The target is a CBM20 domain-containing protein from Opitutae.

Target sequence: MKKTTKTTKSKALTPANKTKKAAAAPASKPRKTTPAVKKTTPAPVVTKITAQIDVGFGNTLYLRGEAPGLNWEHGVPMDCVADDQWTFTLPESVGPVIFKFLLNDEVWCAGDDFTLAPGSSGTFKPEF

Starting antibody Fv, numbered sequentially along each chain: VH: QVQLVQSGAEVKKPGASVKVSCKASGYTFSTIHVNWVRQAPGQGLEWMGWILALIGKTNYAQKVQGRVTMTADTSTSTAYMDLRSLRSDDTAVYYCARAEYDRSSEWLDVWGQGTTVTVSS VL: DIVMTQTPLSLSVTPGQPASISCKSSQSLLSFNGDNQLYWYLQKPGQPPQLLIYKASNRASGVPDRFSGSGSGTDFTLKISRVEAEDVGIYYCMQDVNNRATFGQGTKVEIK

In silico complex, binder last:
């Protein structure tokens, strides 16, 4: 039987401050008088969580979970990109991403934890 | 001190409506489900539904779907349950109850005193 | 909706003796994180229900340790190790899967 950290009554904090960094390509030395060719690095693999839900004006959707940049004690705000669409991009993850949505870091969405396979992205329709 | 205080007893005729109020204090009203549960004379508890005032979301028991409306007024921290097209088998004590919760669960930890609604011809 | 079945529906107990109430659900109440979404309430005469046990086995604040809950999945038990006069009332189990509550029929406990 699996055990998880229990959640207590609301006292939401809004931790902020995650950033993603793009890597720049290193230059390589030219050979045989050919012009130098810029090298690029592949874009980092990211996980994008999308929630399709209208939570009403003045409310913000948050994530808590087990993944780089997430934890179960304090939610991180998602980006509102439309009236009913919220996104959050996670840093590169080698393990499964486990998470839940919260309103204002105070109200848990219903149901089981959501999961994503390593390196994947997904769209979800949480309910409160 | 968390409290839920309900409106007084009501006597109604079949076909009428009743609106019971539940005033909350001692906690953040808008972010916690307020549940309604009724109990007919000599019978057990029957869940009717809940409201989450923050977003106006409701969830109703199938038996009362279509006849019940739950609302909330965050400025007064008051939840309401409006039951329409009353029948004699709606005679009951109506309770409001606050949910306590964690990530996976909600349970009813604080209850109002109850409101007796009698439906008789 | 999940059906909750209590047995027995009535108990008459000599003071100081143990009592045991069974609650069975029509489907598993075990959540993804290992918690059982099962709760016990006592309704004393003339009073609203009050919480006794949450998540199958945890006593609510102020509940005496003579009350204990056990079980998992679909089968749950409330035990009172020594029934006292103040324990008279109707005991209900409840589940909250998907935030849609249902109650057992109730078990009336009396002192004989």
């Amino acid at each position: 039987m699996k055990k998880t950290t229990k959640t207590t009554k609301s006292k939401a904090l809004t931790p902020a401050n995650k950033t993603k960094k793009a890597a720049a390509a290193p230059a390589s030395k030219p050979r045989k008088t050919t012009p130098a060719v810029k090298k690029t690095t592949p874009a980092p693999v990211v996980t994008k969580i999308t929630a399709q839900i209208d939570v009403g004006f003045g409310n913000t959707l948050y994530l808590r979970g087990e993944a780089p940049g997430l934890n179960w004690e304090h939610g991180v705000p998602m980006d509102c990109v439309a009236d009913d669409q919220w996104t959050f991009t996670l840093p590169e993850s080698v393990g499964p991403v486990i998470f839940k949505f919260l309103l204002n870091d105070e109200v848990w969405c219903a149901g089981d934890d959501f999961t994503l396979a390593p390196g994947s992205s997904g769209t979800f329709k949480p309910e409160f | 001190q968390v409290q839920l205080v309900q409106s007084g007893a009501e006597v109604k005729k079949p076909g009428a409506s009743v609106k019971v109020s539940c005033k909350a204090s001692g906690y953040t009203f808008s972010t916690i489900h307020v549940n309604w549960v009724r109990q007919a004379p000599g019978q057990g508890l029957e869940w009717m539904g809940w409201i989450l005032a923050l977003i106006g979301k409701t969830n109703y028991a199938q038996k009362v779907q279509g006849r019940v409306t739950m609302t909330a007024d965050t400025s007064t921290s008051t939840a309401y349950m409006d039951l329409r097209s009353l029948r004699s088998d709606d005679t009951a004590v109506y309770y409001c109850a606050r949910a306590e919760y964690d990530r996976s669960s909600e349970w009813l930890d604080v209850w109002g005193q109850g409101t007796t609604v009698t439906v008789s011809s | 909706d999940i059906v909750m079945t209590q047995t027995p529906l009535s108990l008459s107990v000599t003071p100081g003796q143990p009592a045991s109430i069974s609650c069975k659900s029509s489907q598993s109440l075990l959540s993804f994180n290992g918690d059982n979404q099962l709760y016990w309430y006592l309704q004393k005469p003339g009073q609203p229900p009050q919480l006794l046990i949450y998540k199958a086995s945890n006593r609510a604040s102020g509940v005496p340790d003579r009350f204990s809950g056990s079980g998992s999945g679909t089968d749950f038990t409330l035990k009172i190790s020594r029934v006292e006069a103040e324990d008279v009332g109707i005991y209900y189990c409840m589940q909250d899967v998907n935030n849609r509550a249902t109650f057992g029929q109730g078990t009336k406990v009396e002192i004989k």

Nothing here was assayed; all structures and effects on binding are a model's predictions.

In step 1, heavy-chain Thr31Ile leaves the predicted hold on the target about as it is in the starting design. The threonine, in CDR-H1, rests against target Glu106 and Val107, and the isoleucine meets the same strand residues, although the pose shifts. Both side chains are branched at the beta carbon, and the exchange suggests that this contact neither needs the hydroxyl nor profits from extra hydrocarbon. The starting design remains the reference, the best design so far and the one on which each new mutation is made.

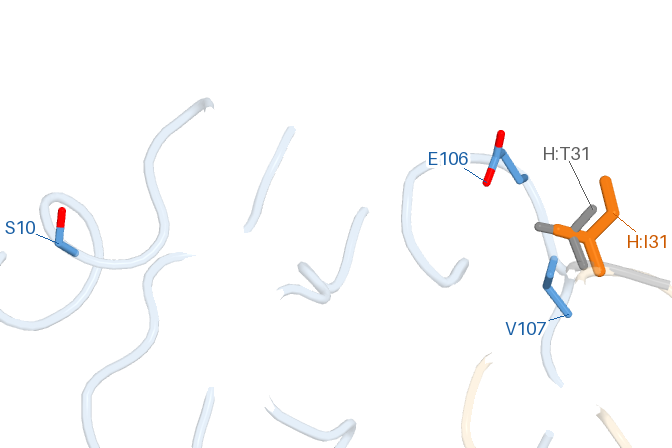
Heavy-chain Thr31Ile, with the old side chain in gray, the new one in orange, and target Ser10, Glu106 and Val107 in blue. The close-ups each come from a single predicted structure, whose polar contacts are dashed; a bond that most other predictions lack is treated as absent in the text.

Step 2 places light-chain Phe32Asn on the binder, and predicted binding goes up against the reference. The phenylalanine, in CDR-L1, simply leans on target Asp112. In a shifted pose, the asparagine lies against both target Asp112 and Asp113, with a backbone hydrogen bond to the former and a hydrogen bond to the backbone of the latter. A small amide plausibly suits this acidic loop better than an aromatic ring, which has little to offer its polar groups. The variant becomes the reference.

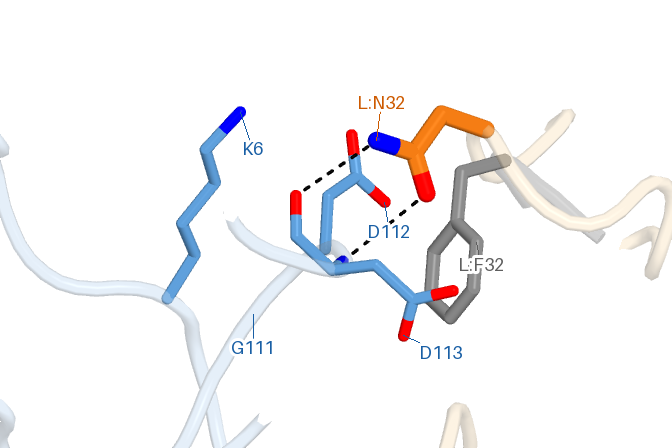
Light-chain Phe32Asn beside target Gly111, Asp112 and Asp113.

Step 3 tests heavy-chain Leu52Lys against the target: a probable impairment, and a large one. The leucine, in CDR-H2, sits against target Val107 and Phe128. With lysine there, the model cannot place the binder reliably, so no new contacts can be described. A likely explanation is that a charged amine would have to shed water against these nonpolar side chains and receive nothing in return. The leucine stays.

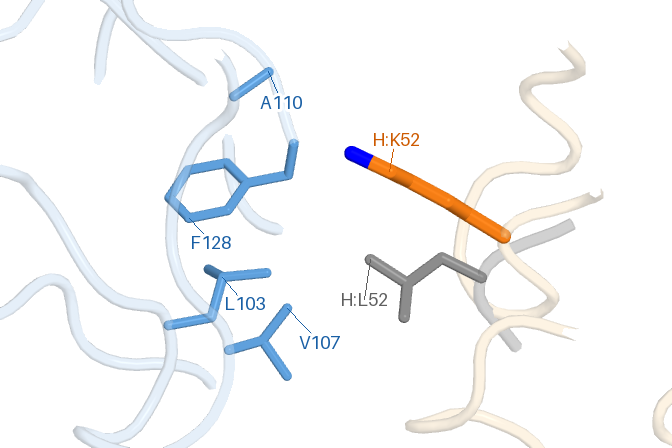
Heavy-chain Leu52Lys with target Leu103, Val107, Ala110 and Phe128.

Step 4 flags heavy-chain Glu106Arg as probably binding more tightly than the reference. The glutamate, in CDR-H3, has no lasting contact with the target, whereas the arginine donates a hydrogen bond to the backbone of target Trp108 and lies against target Ala110. The pose moves, and light-chain Asn99 also comes to rest on that alanine. In exchange, heavy-chain Thr31 leaves target Glu106, heavy-chain Leu52 leaves target Val107, and heavy-chain Lys57 loses a hydrogen bond to the backbone of target Phe128. Arginine's reach and donor groups may explain the gain, perhaps helped by a charge that complements this rather acidic site. The mutation is carried forward.

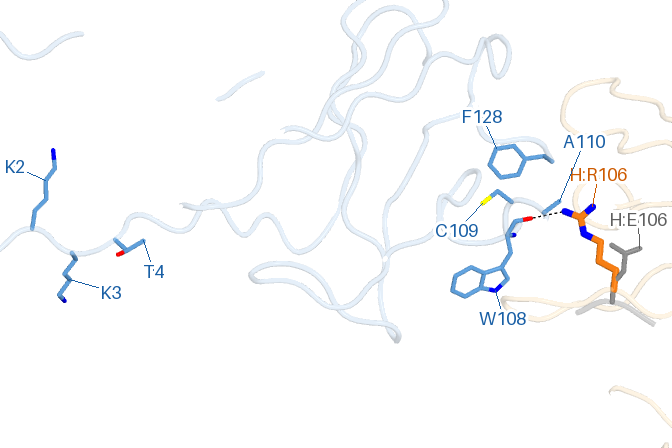
Heavy-chain Glu106Arg with target Trp108, Cys109, Ala110 and Phe128.

In step 5, the computed binding call for heavy-chain Tyr101Glu is a gain. In the reference, this CDR-H3 tyrosine contacts target Val107 and Trp108 and hydrogen bonds to the backbone of target Glu106. The glutamate keeps that packing but bonds to the backbone of target Trp108 instead. Heavy-chain Thr31 and Leu52 also regain their contacts with target Glu106 and Val107, respectively. Removing the bulky ring may let the binder settle more closely along the strand, so the benefit need not come from the new hydrogen bond. This variant takes over as the reference.

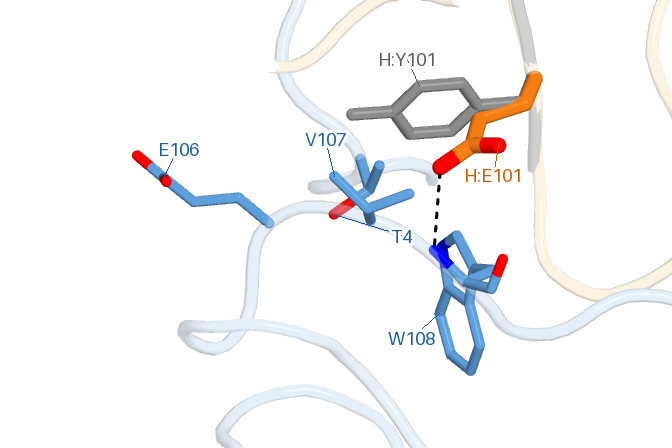
Heavy-chain Tyr101Glu near target Glu106, Val107 and Trp108, with the old binder laid onto the new pose.

Given heavy-chain Glu101Ser in step 6, the model expects essentially unaltered binding. The serine only grazes target Trp108, giving up the glutamate's hydrogen bond and its packing along the strand. That these can go at no evident cost suggests that the preceding gain owes more to the departure of tyrosine than to any special property of glutamate. The reference keeps heavy-chain Glu101.

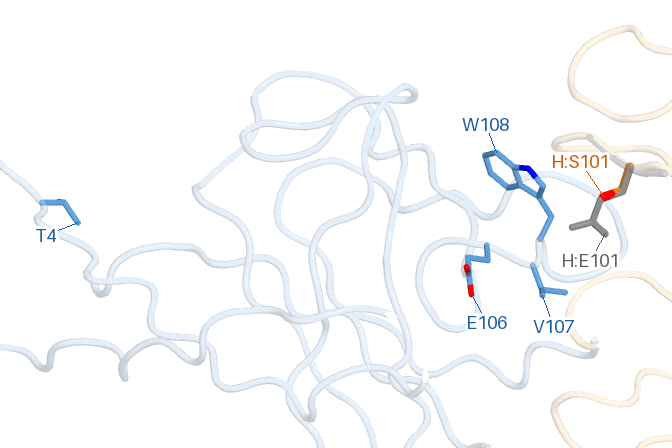
Heavy-chain Glu101Ser near target Glu106, Val107 and Trp108.

In step 7, light-chain Asn33Lys leaves the modelled grip on the target much as it is in the reference. Both side chains at this CDR-L1 position merely brush target Asp113. Lysine could in principle pair with that carboxylate, but no salt bridge appears, so a positive charge in the neighborhood seems insufficient by itself. The mutation is not kept.

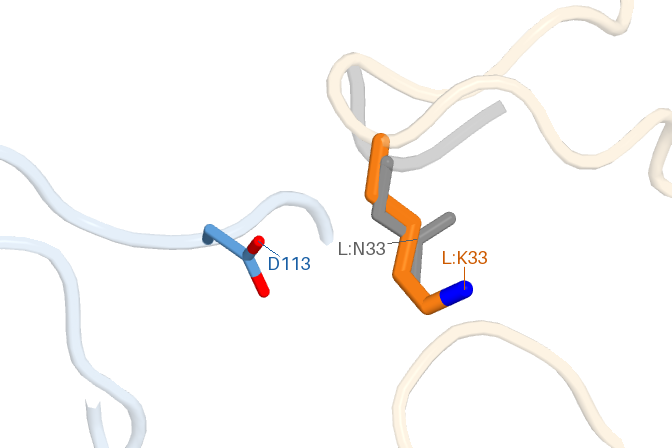
Light-chain Asn33Lys beside target Asp113.

Step 8 puts heavy-chain Trp107Gln on the binder, and predicted binding is flat against the reference. Although the position lies in CDR-H3, neither residue engages the target consistently. Heavy-chain Lys57 picks up a contact with target Phe128, to no evident benefit. The indole appears dispensable for the modelled interface, but replacing it offers no advantage, and the reference stands.

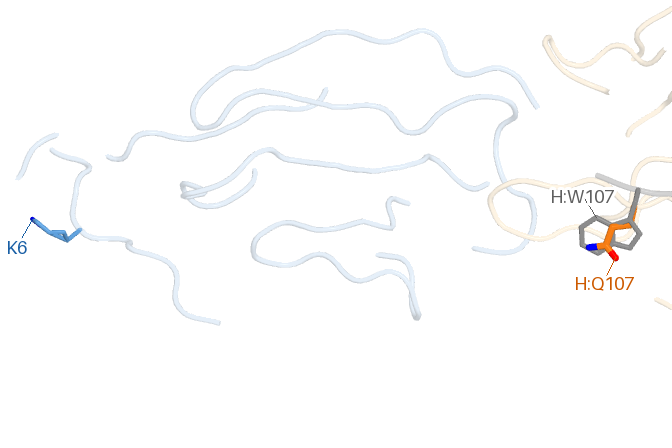
Heavy-chain Trp107Gln with target Lys6.

Step 9 sets heavy-chain Arg103His against the target: a probable impairment. The arginine, in CDR-H3, lies against target Trp72 and Trp108, makes a backbone hydrogen bond to target Lys100 and forms a salt bridge with target Asp113. Histidine retains the tryptophan contacts and the backbone bond, adds packing against target Lys100 and Asp113, and replaces the salt bridge with a hydrogen bond. With so much preserved, the contacts do not readily explain the loss; a short, rigid ring may fit these partners less comfortably than a flexible chain. The arginine is retained.

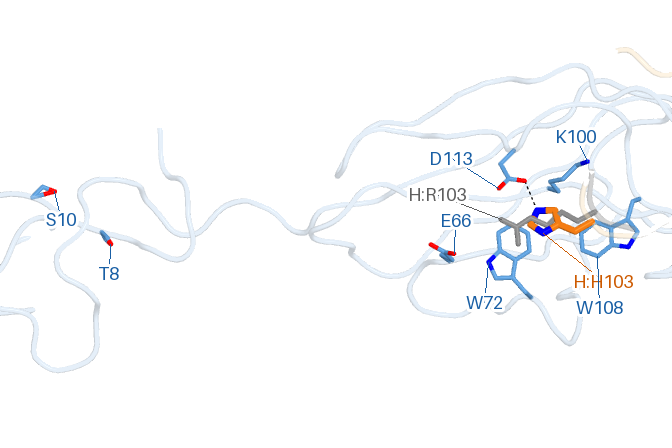
Heavy-chain Arg103His among target Trp72, Lys100, Trp108 and Asp113.

Step 10 marks heavy-chain Arg103Ile as probably binding far more loosely than the reference. Isoleucine keeps the backbone hydrogen bond to target Lys100 and rests against that residue and target Trp108, but it reaches neither target Trp72 nor Asp113. The pose changes, and heavy-chain Thr31 and Leu52 come away from target Glu106 and Val107. A branched, wholly nonpolar side chain seems unable to serve both the aromatic and the acidic parts of this site. The variant is set aside.

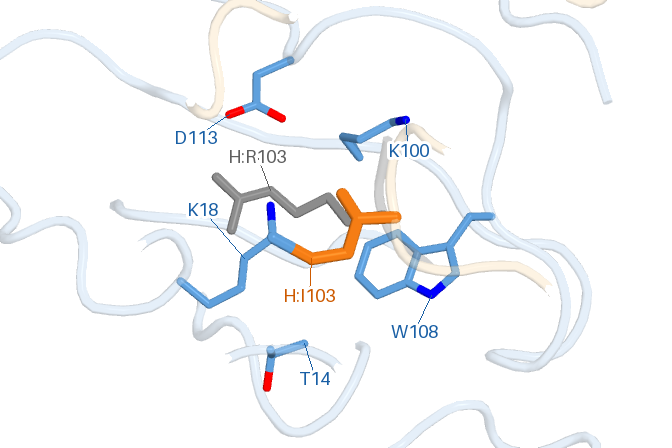
Heavy-chain Arg103Ile near target Lys100, Trp108 and Asp113, with the old binder laid onto the new pose.

For heavy-chain Gly26Tyr, in step 11, the predicted binding call is no change. Neither the glycine nor the tyrosine at this CDR-H1 position makes a persistent contact with the target. The pose shifts, but the added ring presumably lies too far from the interface to matter. The reference is unchanged.

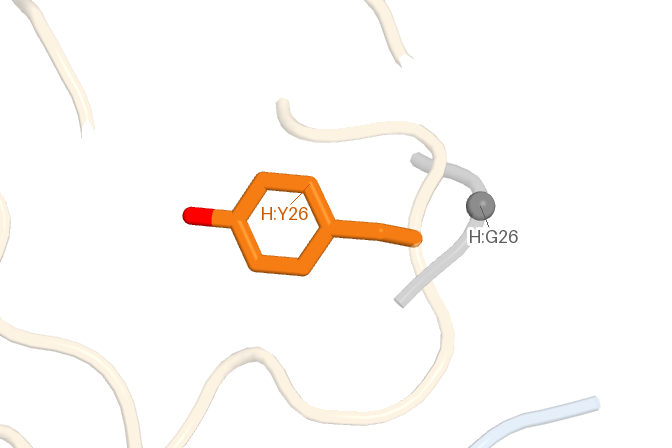
Heavy-chain Gly26Tyr, with no target residue close enough to be drawn.

Given heavy-chain Arg103Gln in step 12, the model expects binding on a par with the reference. Despite a shift in pose, glutamine preserves the packing against target Trp72 and Trp108 and the backbone bond to target Lys100, against which it now also rests. A hydrogen bond to target Asp113 stands in for the salt bridge, so a formal charge appears unnecessary. Taken with histidine and isoleucine, the result points to a need for an extended, flexible side chain with a polar tip. Arginine remains in the reference.

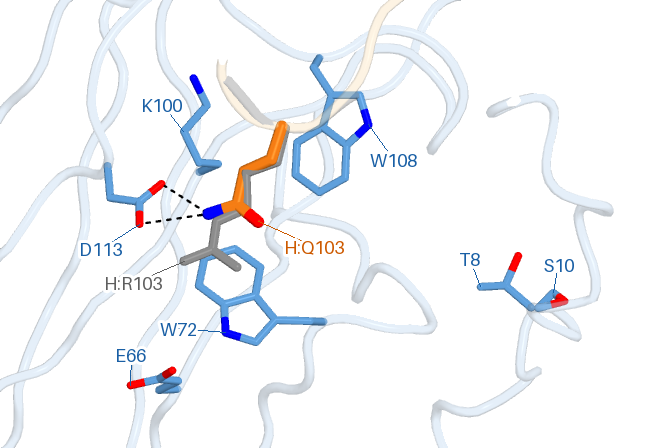
Heavy-chain Arg103Gln among target Trp72, Lys100, Trp108 and Asp113.

In step 13, heavy-chain Arg106Val leaves the predicted hold on the target far looser than that of the reference. The valine side chain cannot donate the hydrogen bond to the backbone of target Trp108, and in an altered pose it lies against the target's N-terminal Met1 to Thr4. Heavy-chain Thr31 and Leu52 part from target Glu106 and Val107, and light-chain Asn99 loses a hydrogen bond to the backbone of target Phe128. A new salt bridge between heavy-chain Lys57 and target Glu127 does not make up the difference. The arginine, which seems to help anchor CDR-H3 on the strand, stays.

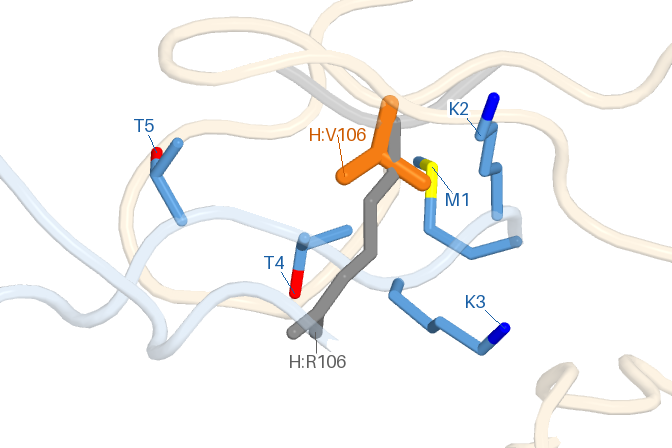
Heavy-chain Arg106Val near target Met1 to Thr5, with the old binder laid onto the new pose.

Step 14 introduces heavy-chain Arg106Asn, and computed binding goes down against the reference. Asparagine can donate hydrogen bonds, but it finds no stable partner on the target, probably because it is too short to reach the backbone of target Trp108. Around target Phe128, the packing of heavy-chain Leu52 and the hydrogen bond from light-chain Asn99 are lost, while heavy-chain Lys57 gains a bond to that residue's backbone. Polarity alone thus seems a poor substitute for arginine's length, and the mutation is dropped.

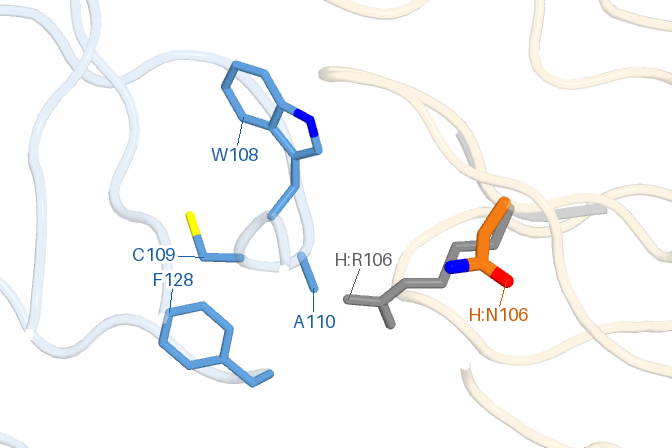
Heavy-chain Arg106Asn with target Trp108, Cys109, Ala110 and Phe128.

Step 15 tries heavy-chain Ser104Lys against the target: a probable impairment. The serine, in CDR-H3, only skims target Gly111. The lysine extends across target Asp112 and Asp113 and forms a salt bridge with the latter, but light-chain Asn32 loses its packing against that same aspartate, and light-chain Asn99 loses its bond to the backbone of target Phe128. The lysine may be crowding a loop that is already well engaged, so that the new ion pair costs more than it returns. The serine is kept.

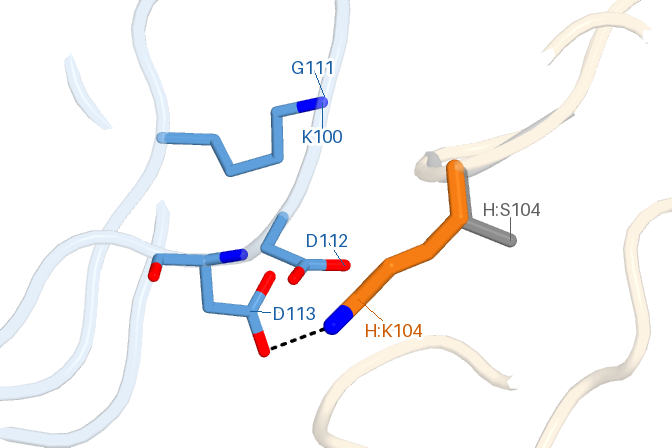
Heavy-chain Ser104Lys with target Lys100, Gly111, Asp112 and Asp113.

The highest-ranked design of the series combines light-chain Phe32Asn with heavy-chain Glu106Arg and Tyr101Glu. It is predicted to bind far better than the starting design, and its interface is modelled with confidence.

Final sequence: VH: QVQLVQSGAEVKKPGASVKVSCKASGYTFSTIHVNWVRQAPGQGLEWMGWILALIGKTNYAQKVQGRVTMTADTSTSTAYMDLRSLRSDDTAVYYCARAEEDRSSRWLDVWGQGTTVTVSS VL: DIVMTQTPLSLSVTPGQPASISCKSSQSLLSNNGDNQLYWYLQKPGQPPQLLIYKASNRASGVPDRFSGSGSGTDFTLKISRVEAEDVGIYYCMQDVNNRATFGQGTKVEIK

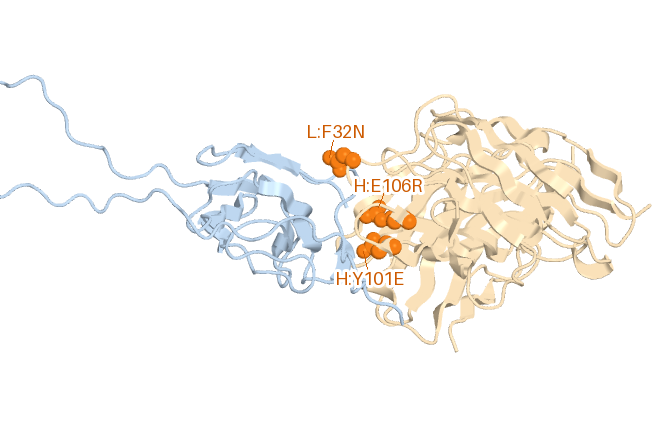
The whole final complex, with the target in pale blue, the binder in pale orange, and the side chains that differ from the start as orange spheres.

Against this target, the predictions favor a binder that joins nonpolar packing to hydrogen bonds with the target's backbone. The nonpolar part comes largely from CDR-H2: heavy-chain Trp50 and Leu52 meet target Phe128, the same leucine covers target Val107, and heavy-chain Leu54 and Ile55 rest on target Leu103. Of these positions only 52 is varied, and there leucine is strongly preferred to lysine. Nearby, heavy-chain position 31 accepts threonine or isoleucine against target Glu106 and Val107.

In CDR-H3, the predictions favor a long, flexible, polar-tipped residue at heavy-chain position 103, either arginine or glutamine, to lie against target Trp72 and Trp108 while reaching target Asp113. At heavy-chain position 106 they favor arginine, which reaches the backbone of target Trp108, over glutamate, asparagine or valine. Heavy-chain position 101 does better with glutamate than with tyrosine, and serine serves about as well as glutamate. At the target's acidic loop, asparagine is preferred to phenylalanine at light-chain position 32, while light-chain Asn99 engages target Ala110 and the backbone of target Phe128.

The predictions argue against lysine in the nonpolar patch, histidine or isoleucine at heavy-chain position 103, and shorter side chains at heavy-chain position 106. They also give no reward for adding lysine simply because the target's loop is acidic: it is neutral at light-chain position 33 and unfavorable at heavy-chain position 104, where the small serine is preferred. The mutations at heavy-chain positions 26 and 107, which make no steady contact before or after, leave expected binding about where it was.